# Nanobody mutations against a bacterial cell wall glycosyltransferase

A glutamate stands out from one helix of the target, a cell wall biosynthesis glycosyltransferase from Pseudomonadota, with phenylalanine and leucine side chains close around it. The binder is a 122-residue nanobody that lies along this helix. All structures here are computed, so every effect on binding is a prediction and not a measurement.

Target sequence: MIDVIIPCYNAENTLLRSVQSALNQAELGKIWLIDDSSTDRTFELMLSLKKQFPKKICIEQMPKNGGVAKARNWGALQSEAEIIAFLDADDAYEPQALQVAQAVMDFCPDVSLVRLDLKPVGIAEKICHASSI

Starting nanobody: QVQLQESGGGLVQAGGSLRLSCAASGTTISDSINGWYRQAPGKERELVASILTSGLTIYADSVKGRFTISRDNAKNTVYLQMNSLKPEDTAVYYCAVLDVERYRRGEDFEYWGQGTQVTVSS

Here is the predicted structure of the unmutated complex.
Amino acid sequence: MIDVIIPCYNAENTLLRSVQSALNQAELGKIWLIDDSSTDRTFELMLSLKKQFPKKICIEQMPKNGGVAKARNWGALQSEAEIIAFLDADDAYEPQALQVAQAVMDFCPDVSLVRLDLKPVGIAEKICHASSI
Amino acid sequence: QVQLQESGGGLVQAGGSLRLSCAASGTTISDSINGWYRQAPGKERELVASILTSGLTIYADSVKGRFTISRDNAKNTVYLQMNSLKPEDTAVYYCAVLDVERYRRGEDFEYWGQGTQVTVSS
């Protein structure tokens, strides 16, 4: 099971699509929505999504805007999953994105961290260090 | 003091329609998240539909295309139009108002109605 960390800042117009793309992944554990002190309706949307999917969605608030890196780190610290993935609040996973990430982890057994970022439409980044095996 | 009163429930044949109403007092519904939840026997309460302060609507996958949430700010009332009803829609339906600012302060933020029974016969 793979937890997905979504840092959220003023994402009221994009967050729903991003969350739905993660919910569609069969390998999904939990989705961690981390509000980085949004000033628009982002947090309102996060709360509604938590109410819609209470077993899948967790929400957290940063005390002040600290930037995407701090929000990602905070979300990673909350997750107890063996594998975490990051998704930007204005991006969406392609179908089977987490299946691909899991396959990379299985294929490269000496890699302890694989990060899969998907840009809005069509960009996936695969990171795999070559094994000495 | 916030009070929510649901009405419009009842018994209906499969394929039929019902319109639920939730009249609110003690709060302005346009300032809060408004929602309809349901609980079938032996199941946990689940979100059916939500309407945000912006007017953005969110639906459970099981009701998309069949149910419509709306509100009338002048009457301080939230509606759920339920079309193409199925036996699986049988539940007690609850109106809820969620105060986002109270949630941010760590305060009690949920206000619930008493519920109205919807029964869909096959």
């Amino acid at each position: 099971m793979i937890d997905v960390i979504i840092p959220c800042y003023n994402a009221e117009n994009t967050l729903l699509r991003s969350v739905q793309s993660a919910l569609n992944q069969a390998e999904l554990g939990k989705i961690w929505l981390i509000d980085d002190s949004s000033t628009d309706r982002t947090f309102e949307l996060m709360l509604s999504l938590k109410k819609q999917f209470p077993k899948k969605i967790c929400i957290e608030q940063m005390p002040k805007n600290g930037g995407v890196a701090k929000a990602r780190n905070w979300g990673a610290l909350q997750s107890e999953a063996e594998i975490i993935a990051f998704l930007d609040a204005d991006d969406a996973y392609e179908p089977q994105a987490l299946q691909v990430a899991q396959a990379v982890m299985d294929f490269c057994p000496d890699v302890s961290l694989v990060r899969l970022d998907l840009k809005p439409v069509g960009i996936a980044e695969k990171i795999c260090h070559a094994s000495s095996i | 003091q916030v009070q929510l009163q649901e009405s419009g429930g009842g018994l209906v044949q499969a394929g039929g329609s019902l319109r639920l109403s939730c009249a609110a007092s003690g709060t302005t519904i346009s300032d809060s998240i408004n929602g309809w939840y349901r609980q079938a026997p032996g199941k946990e309460r689940e979100l059916v539909a939500s309407i945000l302060t912006s007017g953005l609507t969110i639906y459970a996958d099981s009701v998309k295309g069949r149910f419509t949430i709306s509100r009338d700010n002048a009457k301080n009332t939230v509606y759920l139009q339920m079309n193409s009803l199925k036996p699986e829609d049988t539940a007690v339906y609850y109106c809820a108002v969620l105060d986002v600012e109270r949630y941010r302060r760590g305060e009690d933020f949920e206000y619930w109605g008493q519920g109205t029974q919807v029964t869909v016969s096959s």

Residues are numbered sequentially along each chain, without an antibody scheme. The glutamate is target E44, on a helix that also presents F43, L45, L47, S48, K51 and Q52. The nanobody has an E44 and an L47 of its own.

In the starting design, CDR2 residue T53 hydrogen-bonds to target E44, while binder I33, L52 and V100 pack around it. CDR3 covers target F43 and L47. Farther along, binder E110 forms a salt bridge with target K51, and the backbone of binder Y59 hydrogen-bonds to target Q52.

## L to K at position 52

Changing L to K at position 52 is predicted to impair binding severely relative to the starting design. This CDR2 leucine rests against target E44 and L45, and with lysine no reliable bound arrangement emerges. A positive charge near a glutamate looks attractive, but the position probably needs a nonpolar side chain to cover L45. The leucine stays.

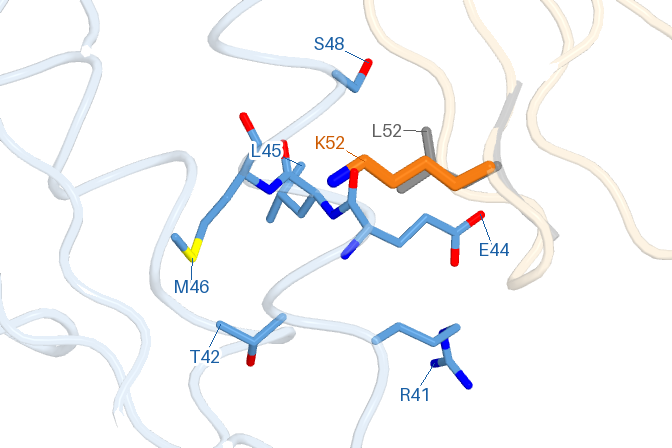
L to K at position 52 is laid onto the earlier pose near target E44, L45 and S48, with the old side chain gray, the new one orange and target residues blue. Throughout, dashed lines are the polar contacts of just the one model drawn; some don't hold up in repeat predictions, and the text doesn't count them.

## T to Y at position 53 and I to T at position 58

Two CDR2 mutations, T to Y at position 53 and I to T at position 58, are together predicted to impair binding greatly. Binder T53 hydrogen-bonds to target E44 through both backbone and side chain, and I58 leans on target Q52. The variant has no dependable placement. Tyrosine may hold its hydroxyl too far out to replace threonine's, but the smaller, more polar residue at 58 could also be responsible. Neither is kept.

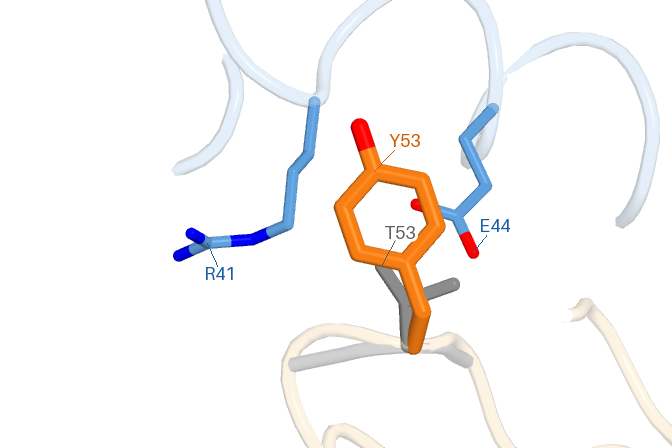
T to Y at position 53 is superimposed on the earlier pose beside target R41 and E44.

## S to Y at position 54

The mutation S to Y at position 54 is predicted to improve binding. The CDR2 serine touches only target R41, in the loop before the helix. Tyrosine reaches both R41 and E44, and binder L52 gains a contact with target S48. A broad ring can lie against the long stems of charged side chains, which plausibly explains the gain. This becomes the best design so far.

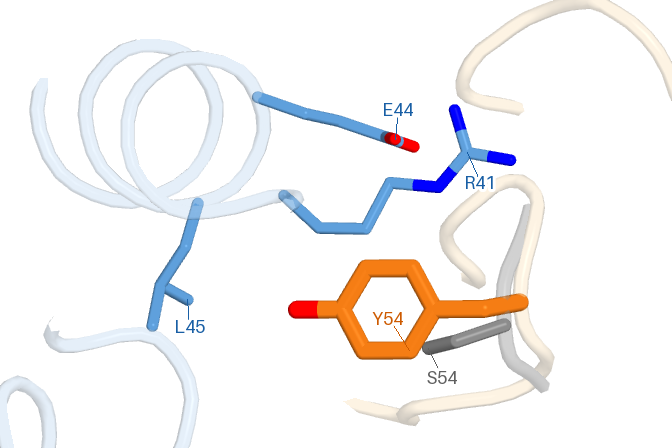
S to Y at position 54 is shown with target R41, E44 and L45.

## I to H at position 33, T to Q at position 53 and Y to D at position 54

Combining I to H at position 33, T to Q at position 53 and Y to D at position 54 is predicted to impair binding sharply. All three original residues touch target E44, and I33, in CDR1, also covers target L47. No convincing complex is found. Histidine makes a nonpolar contact more polar, glutamine lengthens a hydrogen-bonding side chain, and aspartate puts negative charge near the glutamate. Any of these could matter, and all are dropped.

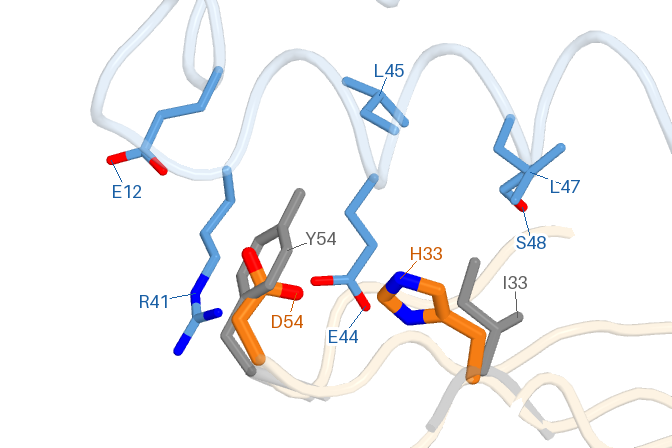
I to H at position 33 and Y to D at position 54 are overlaid on the earlier pose near target R41, E44 and L47.

## T to A at position 53 and L to K at position 98

A large predicted impairment of binding follows from T to A at position 53 with L to K at position 98. The model cannot settle on a bound position. Alanine lacks the hydroxyl that binder T53 offers target E44. In CDR3, L98 packs against target K51, so a lysine there would bring like charges together. The two effects cannot be separated, and neither mutation goes forward.

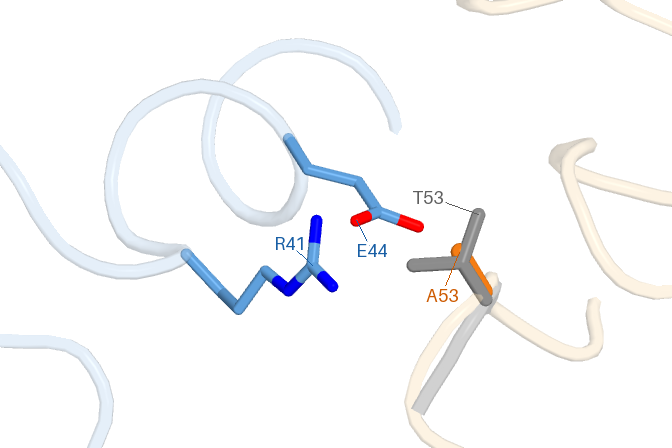
T to A at position 53 is placed on the earlier pose next to target R41 and E44.

## Y to F at position 59 and R to Y at position 104

Pairing Y to F at position 59 with R to Y at position 104 is predicted to impair binding heavily. Binder Y59, in CDR2, bonds to target Q52 through its backbone, and R104, in CDR3, lies against target F43. Phenylalanine keeps that backbone and tyrosine could in principle pack on F43, yet the variant has no trustworthy pose. The earlier contacts do not explain this, and the pair is discarded.

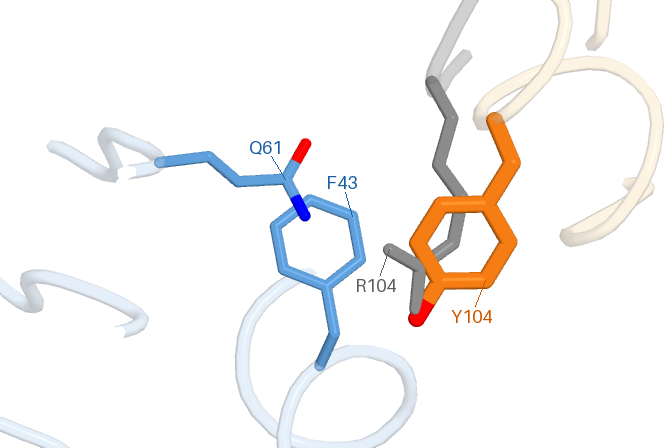
R to Y at position 104 is drawn with target F43 and Q61.

## T to S at position 53

On its own, T to S at position 53 is predicted to leave binding about the same. Serine preserves the backbone and side-chain hydrogen bonds to target E44. Threonine's packing on that residue is lost, while binder I33 picks up target S48. The methyl group therefore appears dispensable. The best design so far retains T53.

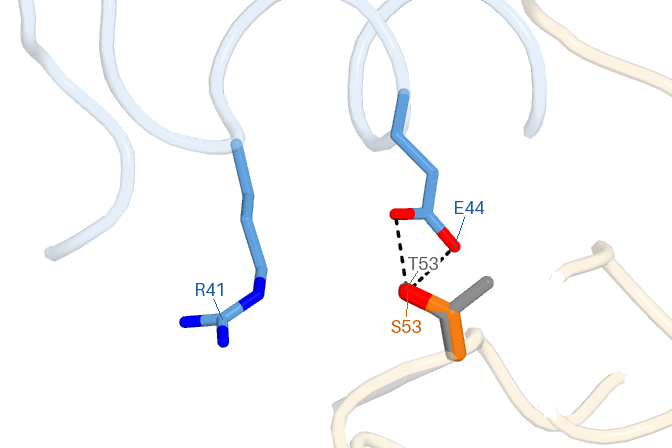
T to S at position 53 appears beside target R41 and E44.

## Y to G at position 103

The change from Y to G at position 103 is predicted to impair binding drastically. This CDR3 tyrosine spans target F43 and L47 on the helix and I59 on a neighboring strand. Without it, no credible complex forms in the model. The ring likely supplies important cover for this hydrophobic patch, although glycine may also loosen the loop. Y103 stays.

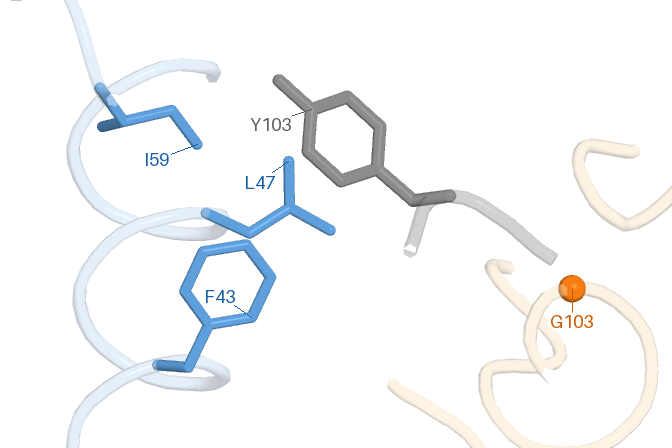
Y to G at position 103 is mapped onto the earlier pose with target F43, L47 and I59.

## Y to S at position 54, Y to I at position 103 and R to L at position 104

Together, Y to S at position 54, Y to I at position 103 and R to L at position 104 are predicted to impair binding. The nanobody adopts a different pose. Binder residues 103 and 104 leave target F43, with I103 meeting target L45 and L104 meeting N13. Binder S54 only grazes target N24, away from the R41 and E44 that tyrosine touches. Hydrophobic character alone may not hold CDR3 on its patch, though the reversal at 54 clouds the comparison. None is retained.

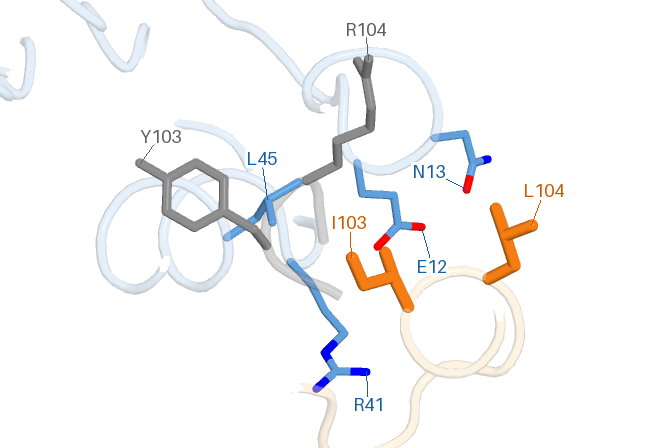
Y to I at position 103 and R to L at position 104 are shown near target N13, R41 and L45, with the old binder laid onto the new pose.

## S to Y at position 32, T to S at position 53 and R to K at position 104

The combination of S to Y at position 32, T to S at position 53 and R to K at position 104 is predicted to improve binding. In CDR1, S32 has no consistent target contact, and Y32 just brushes target E44. Binder S53 keeps the hydrogen bonds to that glutamate. Binder K104 still lies on target F43 and also reaches Q61 on a strand.

Since serine at 53 is neutral alone, the gain may come from position 32, position 104 or the mutations acting together. All three enter the best design so far.

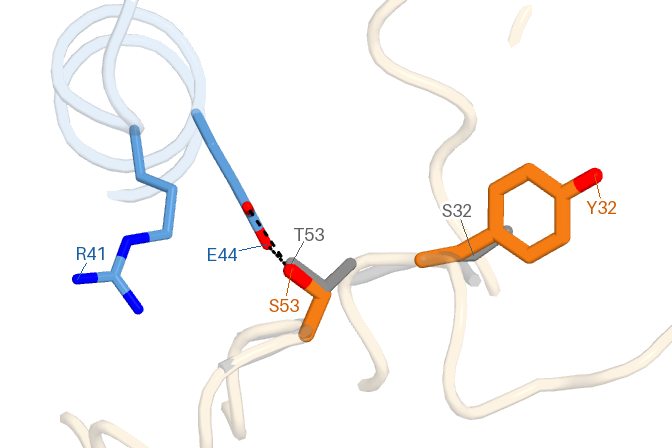
T to S at position 53 and S to Y at position 32 are pictured with target R41 and E44.

## Y to L at position 103 and K to I at position 104

Binding is predicted to be strongly impaired by Y to L at position 103 with K to I at position 104. The pose changes again. Binder L103 gives up the target's F43, L47 and I59 patch to pack on R41 and L45, with a backbone hydrogen bond to R41. Binder I104 trades target F43 and Q61 for N13. This resembles the earlier aliphatic pair, now with Y54 intact, which suggests that the CDR3 mutations suffice to displace the nanobody. Both are rejected.

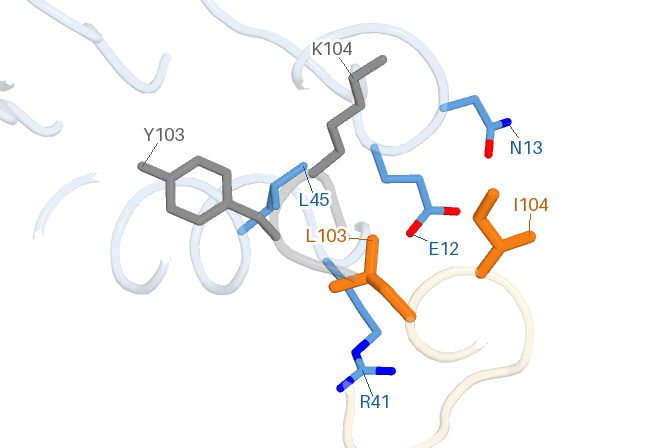
Y to L at position 103 and K to I at position 104 are seen near target N13, R41 and L45, with the old binder superimposed on the new pose.

## I to Y at position 33, Y to I at position 103 and K to L at position 104

A design with I to Y at position 33, Y to I at position 103 and K to L at position 104 is predicted to impair binding severely. No reliable pose remains. The CDR3 mutations again remove the side chains that lie on target F43. Tyrosine may also be too bulky for the place that binder I33 fills against target E44 and L47, but it is not tested alone. The best design so far is unchanged.

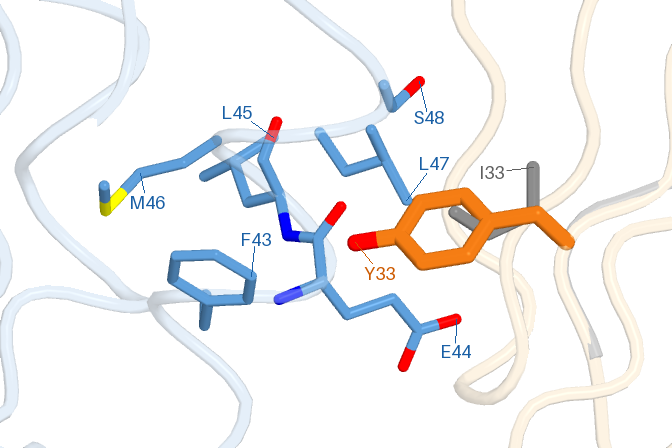
I to Y at position 33 is laid over the earlier pose among target F43, E44, L47 and S48.

## Y to F at position 54 and I to A at position 58

Introducing Y to F at position 54 and I to A at position 58 is predicted to impair binding by a wide margin. Binder F54 keeps target R41 but loses E44. Binder I58 by now only skims target L45, S48 and Q52, and alanine retains just a faint contact with Q52.

The pose shifts, separating binder Y37 from target K51 and binder F109 from target L47, and breaking the salt bridge between binder E44 and target K55. The missing hydroxyl, the lost bulk or both may let CDR2 slip. Neither mutation is kept.

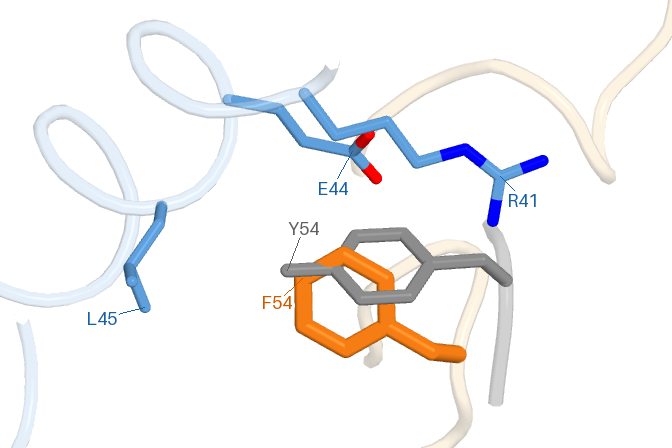
Y to F at position 54 is displayed with target R41, E44 and L45.

## I to L at position 58 and F to Y at position 109

With I to L at position 58 and F to Y at position 109, binding is predicted to improve. Binder L58 replaces isoleucine's glancing contacts with packing on target S48 and on L16, from another helix. In CDR3, Y109 rests on target L47 as phenylalanine does, while framework Y37 loses target K51. Leucine branches farther from the backbone, which may suit the reach toward L16, but a contribution from Y109 cannot be excluded. Both are carried forward.

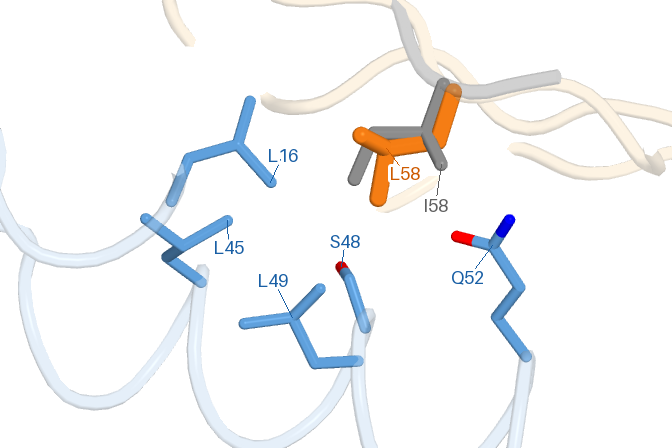
I to L at position 58 is shown among target L16, L45, S48 and Q52.

## S to R at position 53

The mutation S to R at position 53 is predicted to impair binding. Arginine keeps the backbone hydrogen bond to target E44, packs against it and forms a salt bridge with it. However, the serine's hydroxyl bond is gone, and binder I33 loses target L47. The long side chain probably disturbs nearby packing by more than the charge pair repays. S53 stays.

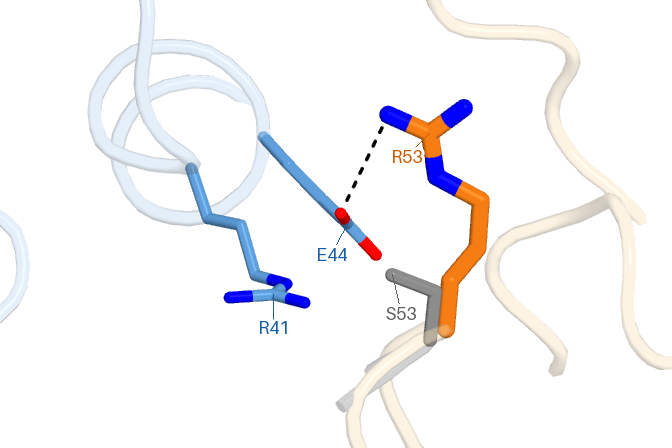
S to R at position 53 is drawn beside target R41 and E44.

## The final design and what the target wants

The best design overall is the one that adds L58 and Y109, and it also carries Y32, S53, Y54 and K104. Its interface is modeled with confidence, and it is predicted to improve binding greatly over the start.

Final nanobody: QVQLQESGGGLVQAGGSLRLSCAASGTTISDYINGWYRQAPGKERELVASILSYGLTLYADSVKGRFTISRDNAKNTVYLQMNSLKPEDTAVYYCAVLDVERYKRGEDYEYWGQGTQVTVSS

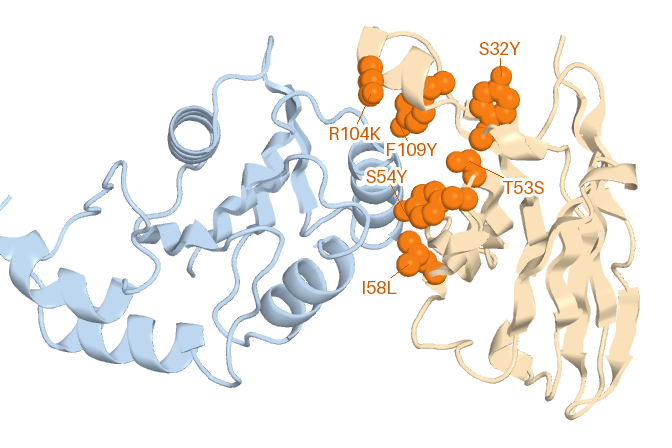
The whole final complex is shown with the target pale blue, the binder pale orange and the side chains that differ from the start as orange spheres.

Around target E44, the predictions favor a small hydroxyl-bearing residue, serine or threonine, at binder position 53. They favor leucine at 52 against target L45 and tyrosine at 54 across target R41 and E44. On the hydrophobic patch of target F43, L47 and I59, they favor tyrosine at binder position 103, with lysine or arginine beside it at 104.

Leucine at binder position 58 and tyrosine at 109 are favored as a pair, reaching target L16 and S48 and target L47, respectively. Binder I33, V100 and framework L47 complete the packing along the helix. Binder L98 and E110 hold target K51, and the Y59 backbone holds target Q52, though none of these supporting positions is tested alone.

The predictions argue against lysine at 52 or arginine at 53, however inviting the target's glutamate looks. They also disfavor removing the ring at 103 or making both 103 and 104 aliphatic. Even conservative mutations call for care, since both designs that turn a CDR2 tyrosine into phenylalanine, each alongside another mutation, are predicted to bind far more weakly.